Antibody design against a Ruminococcus helix-turn-helix regulator

The starting design was an antibody Fv, a pair of heavy (HC) and light (LC) variable domains, set against a helix-turn-helix transcriptional regulator from Ruminococcus. All the structures and binding outcomes described here were computed, not measured.

Starting design: VH: QVQLVQSGAEVKKPGSSVKVSCKASGGTLSKSVISWVRQAPGQGLEWMGWINPLVSYTNYAQKFQGRVIITADESSNTAYMELNSLKSEDTAVYYCAKTKAIYDDDDPLTFIGALDIWGQGTMVTVSS VL: DIVLTQTPLSLPVSLGDQASISCRSSQSLLDDDGDNLLHWYLQKPGQSPKLLIYKASNRESGVPDRFSGSGSGTDFTLKISRVEAEDLGVYFCSQKDEDGPLTFGAGTKLELK

Target: MPAKKITANDVISKRLRSIRAGNDITQAKIAKRLSMTQTAVSRWERQFGTMNAEQIVTYCKIIGANPEEIFAEYCRERSVRR

Here is the predicted structure of the unmutated complex.
């Protein structure tokens, strides 16, 4: 079923979940590692564009993602959608 | 080992604000999570909030939401707790305390919700 | 918020006695990793609290082995096998789950008879 409005955050959220799950990392484990709530970690994953640079670098390193690649992908997706 | 040294005692009027400092030595605040806990005279311990400076994350106890601001200054290795709109029931000793962490080399691997290092405490008296 | 109930509130002892302090939680403190997120502190008169036991049963570095913690889920116990003068003060339990506030028990005062 085509989504009526897919945002850059939606695309990145799917990619981040895939990388995290592929490395057997739970949001609860990230929350423990950063002394954050699991709700706050979930928000980062769903709303990538709200994170600052240090948050992006830190989150990506924990899940085994390259922050430069993820941010570049976000910028490309943002330029072609909203 | 890390030590936390707090600013000196303060006497305040109702409606004013106080800003307590907590300077770390023997370690860096950027790799630490700092909680603020207060203790009214003859009373127990009450958690106010914490900060993880690395990711600029703060979490405040609901009771203090809107009145407390917890910050950290990496360049001075100092955390701060500012409590606004002071009332007489805010009279207490205010502690900063570091959250226990398990490290992988020099980086924290996980945080355990225990407070392993405490500052000496700062008495704040709010006279009505 | 998770409520921690300590008993007794006051525990008179003689030096050399065994002491036992209870902390009961309103919700299970067992996390997904199998750890019990219950911690114990001692606050001596005029001093800051000092961590004794973390995750129910692990002694913090420098804490004598006469201190031991046990329990799981909602019921936890701190035991002192032979009380010494330096052990006198107020004992607090605490907990922190991932989404809620850090909370403390009301304290148990260990004092001489």
């Amino acid at each position: 079923m085509p989504a009526k409005k897919i945002t850059a955050n939606d695309v990145i959220s799917k990619r981040l979940r895939s990388i995290r799950a592929g490395n057997d990392i739970t949001q609860a484990k990230i929350a423990k590692r950063l002394s954050m709530t699991q709700t706050a970690v979930s928000r980062w994953e769903r709303q990538f564009g709200t994170m600052n640079a240090e948050q992006i670098v830190t989150y990506c390193k924990i899940i085994g993602a390259n922050p430069e690649e993820i941010f570049a992908e976000y910028c490309r997706e943002r330029s072609v959608r909203r | 080992q890390v030590q936390l040294v707090q600013s000196g005692a303060e006497v305040k009027k109702p409606g004013s604000s106080v800003k307590v400092s907590c300077k770390a030595s023997g370690g860096t605040l950027s790799k630490s999570v700092i909680s603020w806990v207060r203790q009214a005279p003859g009373q127990g311990l009450e958690w106010m909030g914490w900060i993880n400076p690395l990711v600029s994350y703060t979490n405040y106890a609901q009771k203090f939401q809107g009145r407390v601001i917890i910050t950290a200054d990496e360049s001075s290795n100092t955390a701060y707790m500012e409590l606004n709109s002071l009332k007489s029931e805010d009279t207490a000793v205010y502690y900063c305390a570091k959250t226990k962490a398990i490290y992988d080399d020099d980086d924290p691997l996980t945080f355990i919700g225990a407070l392993d290092i405490w500052g000496q405490g700062t008495m704040v008296t709010v006279s009505s | 918020d998770i409520v921690l109930t300590q008993t007794p509130l006051s525990l008179p002892v003689s030096l050399g006695d065994q002491a036992s302090i209870s902390c009961r939680s309103s919700q299970s403190l067992l996390d997904d990793d199998g750890d019990n997120l219950l911690h114990w502190y001692l606050q001596k008169p005029g001093q800051s609290p000092k961590l004794l036991i973390y995750k129910a049963s692990n002694r913090e570095s420098g804490v004598p082995d006469r201190f031991s913690g046990s329990g799981s889920g909602t019921d936890f116990t701190l035991k002192i096998s032979r009380v010494e003068a330096e052990d006198l003060g107020v004992y607090f339990c605490s907990q922190k789950d991932e989404d809620g506030p850090l909370t403390f028990g009301a304290g148990t005062k260990l004092e001489l008879k």

Residues are numbered sequentially along each chain, not by an antibody scheme. Much of the initial contact came from CDR-H2. HC Trp50 lay against target Ser35, HC Asn52 hydrogen-bonded to the backbone of target Leu34, and HC Leu54 touched target Glu54. HC Val55 met target Met36 and Trp44, while HC Tyr57 met target Met36 and Ala40. In CDR-H3, HC Leu109 made a backbone hydrogen bond to target Arg33, and HC Phe111 rested on target Leu34. Target Lys32 formed a salt bridge with LC Asp31 and lay against LC Glu98.

Each design was made from, and compared with, the best one so far, called the baseline.

1. The first design combined HC L54F/S56T/F111L. HC Leu54 had touched target Glu54 and HC Phe111 target Leu34, while HC Ser56 had no lasting contact. Predicted affinity decreased sharply, and the starting design remained the baseline. The model could not place the variant reliably, and with three swaps made together, the loss could not be assigned to any one.

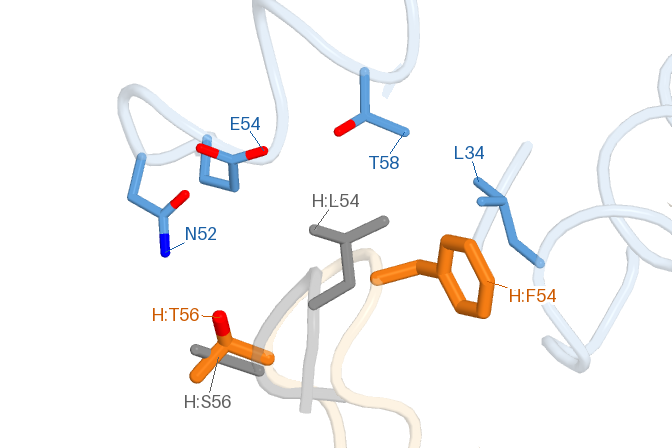
HC L54F/S56T is shown near target Leu34, Asn52, Glu54 and Thr58, with old side chains gray, new ones orange and target residues blue. Dashes in these pictures mark polar contacts in a single prediction; the discussion ignores those that don't recur across predictions.

2. Next came HC S32L/L54F. HC Ser32, in CDR-H1, had no regular partner on the target, and HC Leu54 lay against target Glu54. Predicted affinity increased, making this the baseline. HC Phe54 reached across target Glu54, Gln55 and Thr58 and made a backbone hydrogen bond to that glutamine, whereas HC Leu32 made no stable contact. The broad ring probably covered this helix better, although neither swap was tested alone.

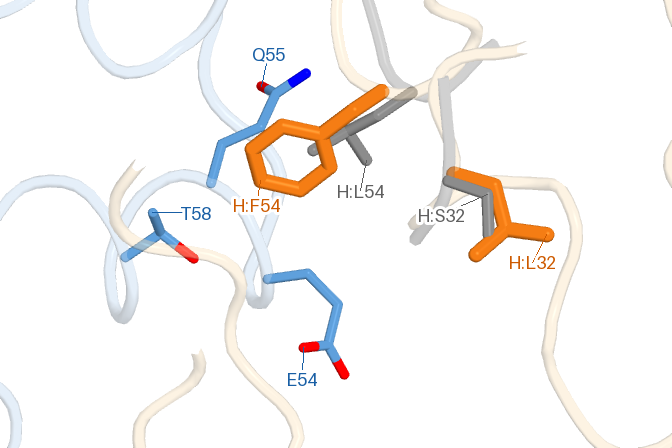
HC S32L/L54F is shown with target Glu54, Gln55 and Thr58.

3. HC L109R changed a CDR-H3 leucine that now rested on target Lys61 and Ile62. By the model, this design was much less likely to bind, and it was dropped. No dependable pose emerged. Plausibly, arginine spoiled a hydrophobic contact while bringing a positive charge up against the lysine.

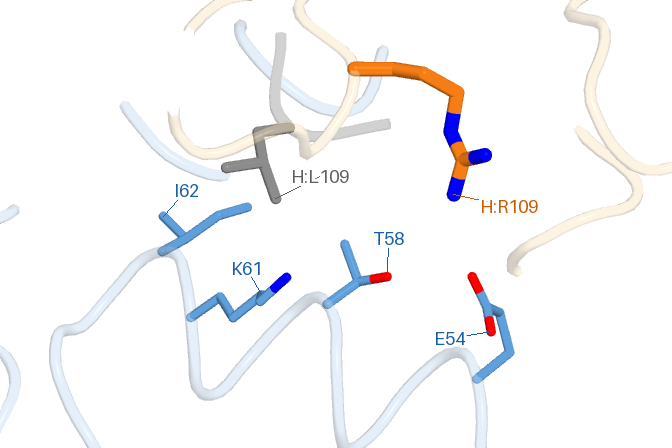
HC L109R appears beside target Glu54, Thr58, Lys61 and Ile62.

4. HC F54V/D104E/D107G altered two loops. HC Phe54 had covered target Glu54, Gln55 and Thr58. In CDR-H3, HC Asp104 and Asp107 had formed salt bridges with target Lys61, though the latter also sat near the like charge of target Glu54. Predicted affinity decreased steeply, so the baseline stood. The variant's position was uncertain, but losing the ring, lengthening one acid or removing the other could each have contributed.

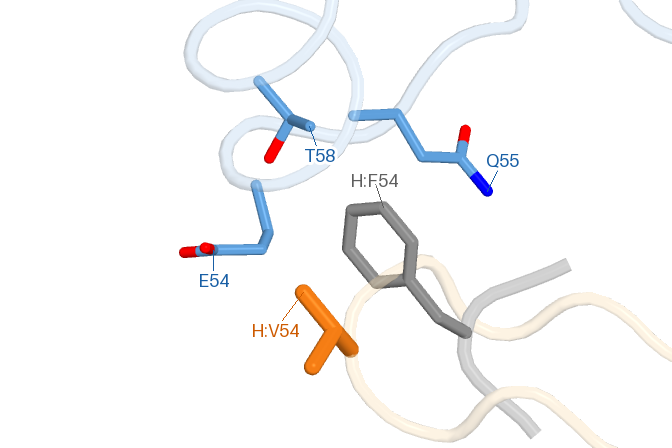
HC F54V is drawn with target Glu54, Gln55 and Thr58.

5. HC F111L was then tried alone. The phenylalanine had leaned on target Leu34, with a hydrogen bond between its backbone and that of target Arg33. The result was a large decrease in predicted affinity, and the swap was discarded. There was no trustworthy pose to inspect. Since leucine is also hydrophobic, the ring's size or flat shape seemed to matter.

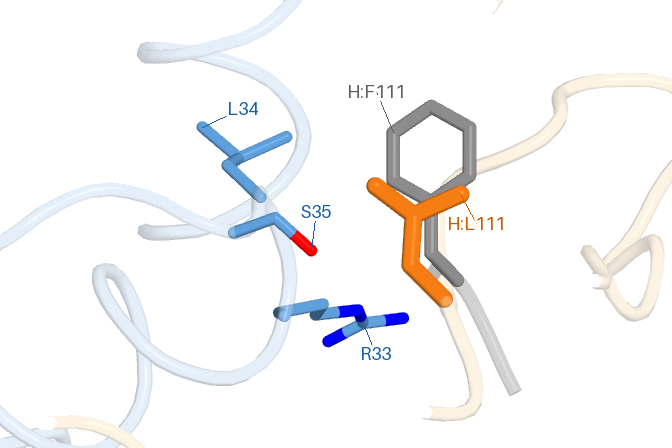
HC F111L is shown beside target Arg33, Leu34 and Ser35.

6. This design joined HC N52G/F54G with LC D31Y. HC Asn52 had hydrogen-bonded to the backbone of target Leu34 and Ser35, HC Phe54 had covered the helix around target Gln55, and LC Asp31, in CDR-L1, had paired with target Lys32. The model rated binding far less likely, and the baseline held. No clear arrangement was found. The glycines may have emptied and loosened CDR-H2, and tyrosine could not supply the salt bridge, but these effects were not separated.

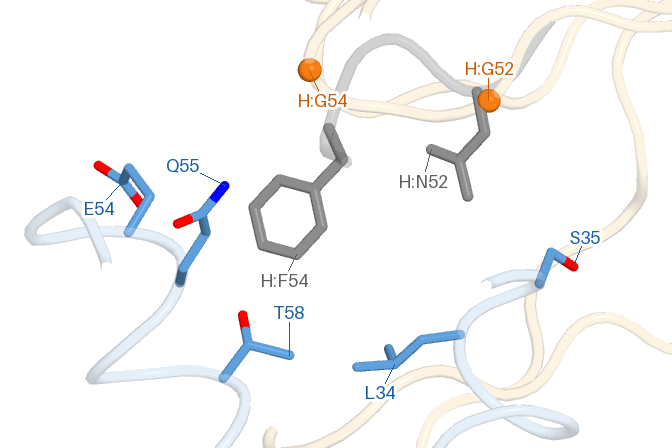
HC N52G/F54G appears with target Leu34, Ser35, Glu54, Gln55 and Thr58.

7. HC D104S replaced an aspartate that had held target Lys61 through packing, a salt bridge and a backbone hydrogen bond. Predicted affinity decreased greatly, so the aspartate stayed. The variant had no reliable pose. A short, neutral serine cannot balance a lysine's charge, which suggested that the acid was important here.

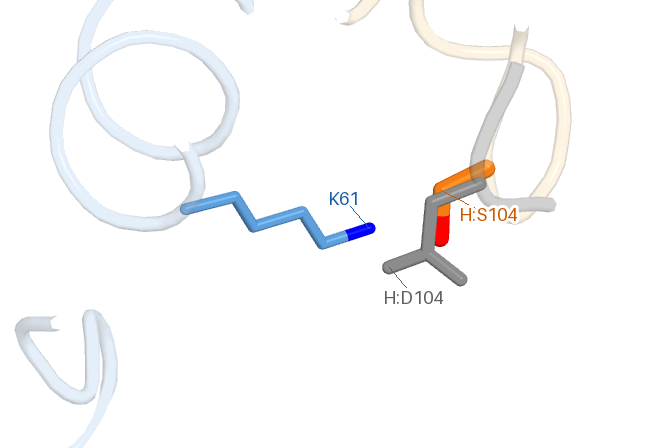
HC D104S is drawn next to target Lys61.

8. HC V55I/P108W came together with LC L102I. HC Val55 had sat against target Met36 and Trp44, HC Pro108 in CDR-H3 had only grazed target Leu34 and Thr58, and LC Leu102 in CDR-L3 had no persistent contact. This design was more likely to bind, by the model, and became the baseline. The pose shifted. HC Ile55 kept the valine's partners, adding target Thr58 and a backbone hydrogen bond to target Gln55, while HC Trp108 spread over target Arg33, Lys61 and Ile62. Target Ser35 gained packing from HC Val33 and hydrogen bonds from HC Trp50. In exchange, HC Lys31 lost a salt bridge to target Glu54, and HC Asn52 and Phe54 lost their hydrogen bonds to target Ser35 and Gln55, respectively. The larger side chains probably filled the interface better, though no single swap could be credited.

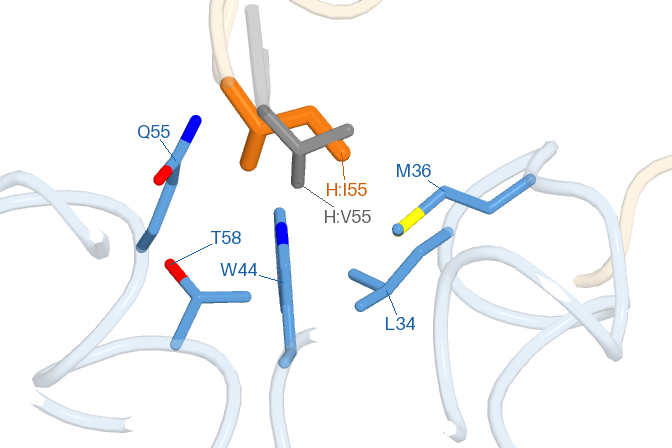
HC V55I is shown among target Leu34, Met36, Trp44, Gln55 and Thr58.

9. HC F111G changed a residue that now lay on target Arg33 and Ser35, its backbone hydrogen-bonded to that of target Lys32. A steep decrease in predicted affinity left the baseline in place. Glycine preserved the backbone bond but none of the packing. HC Trp108 picked up target Thr58, but HC Trp50 lost a hydrogen bond to target Ser35 and HC Asp106 its salt bridge with target Arg33. As with leucine, the missing ring was the likely cause.

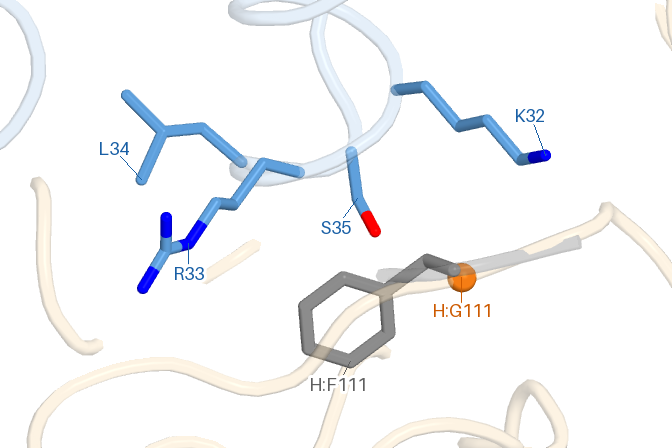
HC F111G appears alongside target Lys32, Arg33, Leu34 and Ser35.

10. HC Y57I was paired with LC D32L. HC Tyr57 had contacted target Met36 and Ala40 and hydrogen-bonded to the side chain and backbone of target Thr37. LC Asp32, in CDR-L1, had just brushed target Ala28. Binding became much less likely, by the model, and neither swap was kept. Without a settled pose, the more extensively engaged tyrosine was the likelier loss, though that remained an inference.

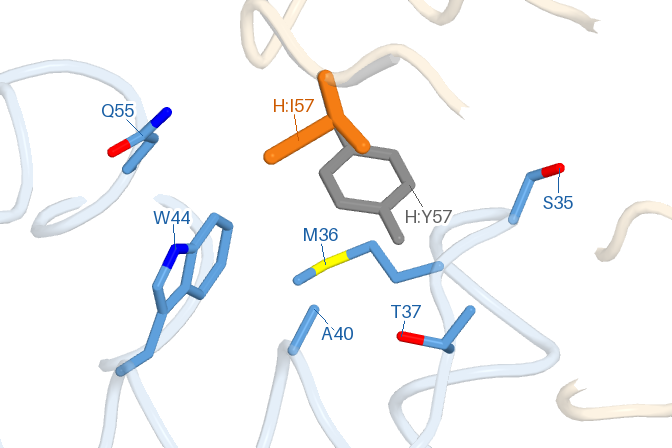
HC Y57I is drawn with nearby target residues, including Met36, Thr37 and Ala40.

11. HC I55Q put a polar amide where isoleucine had met target Met36, Trp44 and Thr58. Predicted affinity decreased sharply, and isoleucine was retained. Glutamine kept the backbone hydrogen bond to target Gln55 but lay against target Leu34 instead. HC Trp50 also lost its packing on target Ser35 and Met36 and a hydrogen bond to that serine. This largely nonpolar patch apparently preferred a hydrophobic side chain.

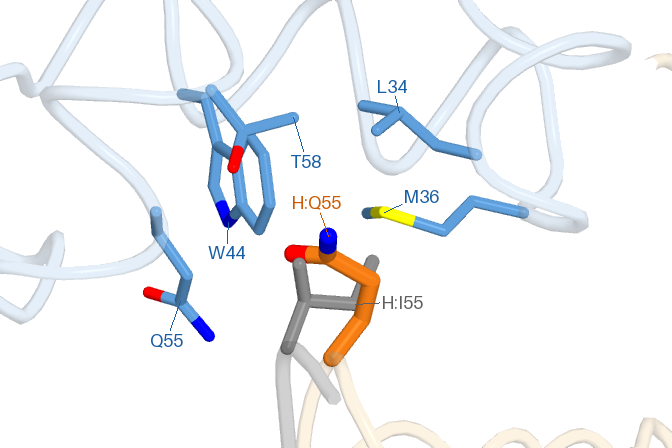
HC I55Q is shown with target Leu34, Met36, Trp44, Gln55 and Thr58.

12. HC I55R/Y57F was combined with LC D99F. HC Ile55 and Tyr57 had shared the surface around target Met36, while LC Asp99, in CDR-L3, had hydrogen-bonded to target Gln38 and Thr39. The model found this design far less likely to bind, and it was set aside. It could not be positioned with confidence. A charge on the nonpolar patch, the missing tyrosine hydroxyl and the lost aspartate were all possible reasons.

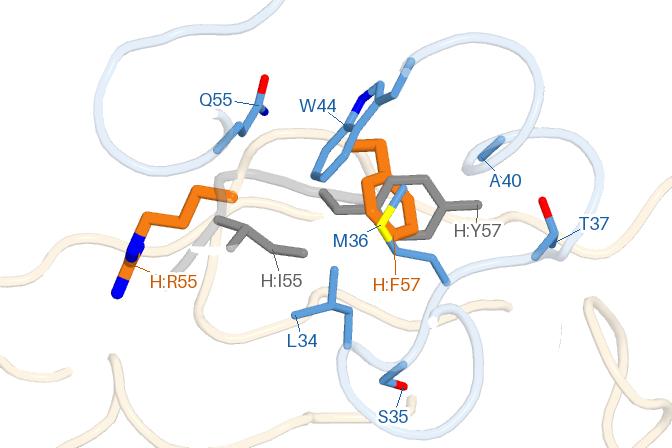
HC I55R/Y57F appears near target Met36, Thr37, Ala40 and Trp44.

13. HC F54Y/I55V and LC D32E were tried together. HC Phe54 had touched target Glu54, HC Ile55 had met target Met36, Trp44 and Thr58, and LC Asp32 had skimmed target Ala28. Predicted affinity was essentially unchanged, as was the choice of baseline. HC Tyr54 moved onto target Thr58, HC Val55 kept target Trp44 and Thr58 but lost Met36, and LC Glu32 touched and hydrogen-bonded to target Thr26. Each swap preserved its residue's general chemistry, so small gains and losses may have cancelled.

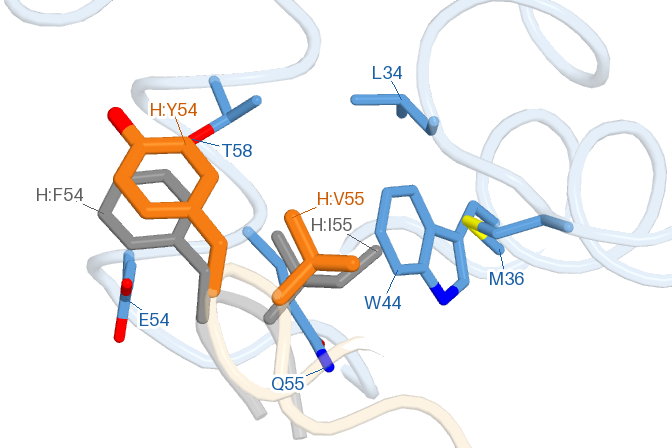
HC F54Y/I55V is drawn with target Met36, Trp44, Glu54 and Thr58.

14. LC D97H changed a CDR-L3 aspartate with no sustained target contact. Predicted affinity increased, and the swap was carried forward. The histidine found no partner either, but nearby LC Asp99 gained packing against target Thr37, while HC Trp50 lost contact with target Met36. An indirect effect on the loop was possible, but the contacts did not clearly explain the gain.

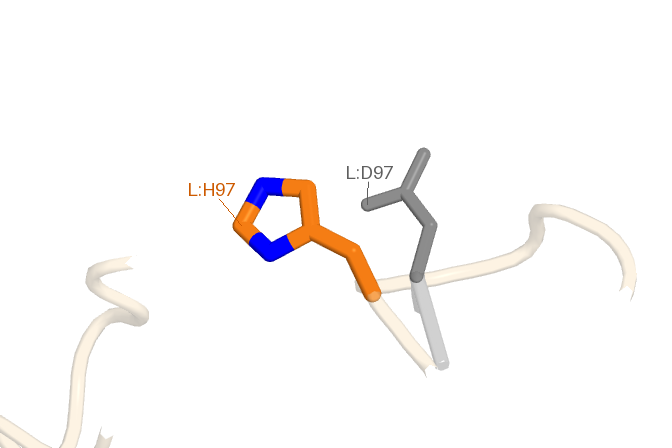
LC D97H is shown with no target residue close enough to draw.

15. HC Y103E placed an acid in CDR-H3, where the tyrosine had made no regular contact. By the model, this design was about as likely to bind as the baseline, which was retained. Glutamate did not engage the target either, which probably explained the tolerance.

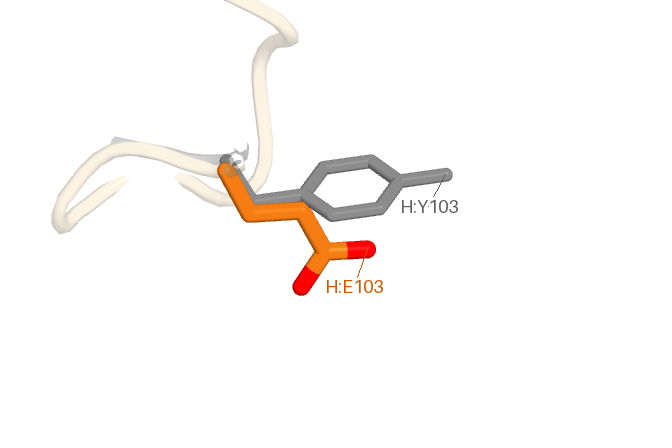
HC Y103E appears without any target residue in drawing range.

16. HC L109R was tried again, on a baseline where the leucine only brushed target Arg33. This time predicted affinity increased, and the design became the baseline. Arginine made the same glancing contact, leaving the gain unexplained. Its acceptance was easier to interpret: unlike in design 3, this position no longer pressed against target Lys61 and Ile62, so the earlier penalty had presumably gone.

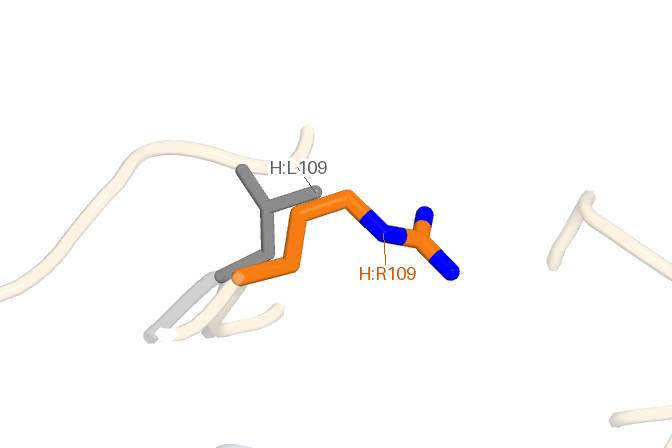
HC L109R is shown with no target residue near enough to include.

17. HC Y57D replaced the tyrosine that lay on target Met36 and Ala40 and hydrogen-bonded to target Thr37. Predicted affinity decreased greatly, and the swap was dropped. Aspartate kept the bonds to target Thr37 and the contact with Ala40, but lost Met36. Neighboring hydrogen bonds were rearranged, with HC Trp50 and Ile55 losing theirs and HC Asn52 and Phe54 gaining others. Hydrogen bonding alone seemed insufficient here without the ring's packing.

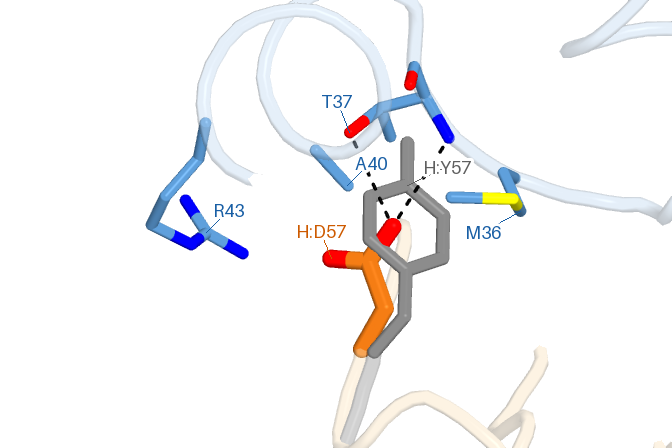
HC Y57D is drawn beside target Met36, Thr37, Ala40 and Arg43.

18. HC Y57L/N59D/F111A changed that same tyrosine, along with HC Asn59, which had lightly touched target Thr37, and HC Phe111, which had rested on target Arg33 and Ser35. The model judged binding much less likely, and the baseline stayed. No convincing pose was found. Removing both rings fitted the earlier losses at these positions, while the effect of HC N59D remained unknown.

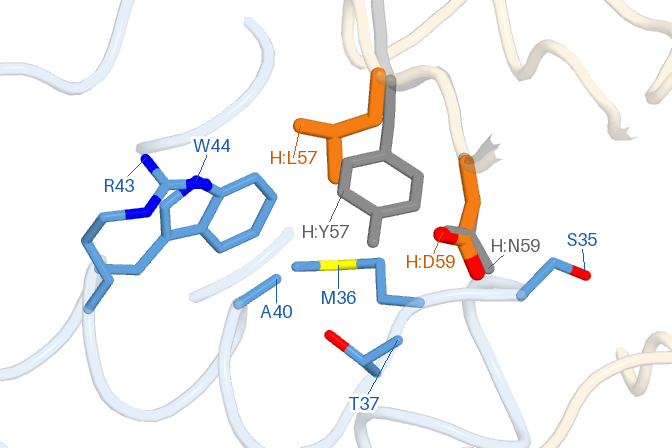
HC Y57L/N59D is shown near target Ser35, Met36, Thr37 and Ala40.

The best design overall was design 16, carrying HC S32L/L54F/V55I/P108W/L109R and LC D97H/L102I. Its predicted affinity was far above that of the starting design, and its interface was modelled with confidence.

Final design: VH: QVQLVQSGAEVKKPGSSVKVSCKASGGTLSKLVISWVRQAPGQGLEWMGWINPFISYTNYAQKFQGRVIITADESSNTAYMELNSLKSEDTAVYYCAKTKAIYDDDDWRTFIGALDIWGQGTMVTVSS VL: DIVLTQTPLSLPVSLGDQASISCRSSQSLLDDDGDNLLHWYLQKPGQSPKLLIYKASNRESGVPDRFSGSGSGTDFTLKISRVEAEDLGVYFCSQKHEDGPITFGAGTKLELK

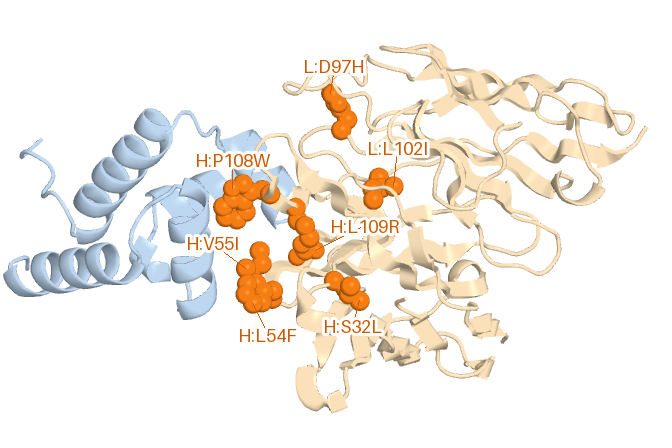
The final complex is shown with the target pale blue, the binder pale orange and the side chains that differ from the start as orange spheres.

What, then, did this target want from a binder? The predictions favored aromatic and hydrophobic side chains around its Ser35 to Thr37 loop and the adjoining helices. Single swaps gave the clearest support to tyrosine at HC 57, which combined packing with hydrogen bonds, phenylalanine at HC 111, and a branched hydrophobic residue at HC 55, facing target Trp44. Rings at HC 54 and HC 108 were favored too, though only in combination with other swaps. HC Trp50, HC Asn52 and LC Asp99 supplied hydrogen bonds along the target stretch from Leu34 to Thr39.

Around that core, the predictions favored acids facing the target's basic residues. In the final pose, HC Asp104 and Asp106 paired with target Arg33, and LC Asp31, Asp33 and Asp35 gathered around target Lys32, with LC Asp33 also reaching target Lys29. The predictions argued against removing the rings at HC 57 or HC 111, making HC 55 polar and, at least in the earlier pose, neutralizing HC Asp104. Arginine at HC 109 depended on its surroundings, and was favored only when that position no longer lay against target Lys61 and Ile62.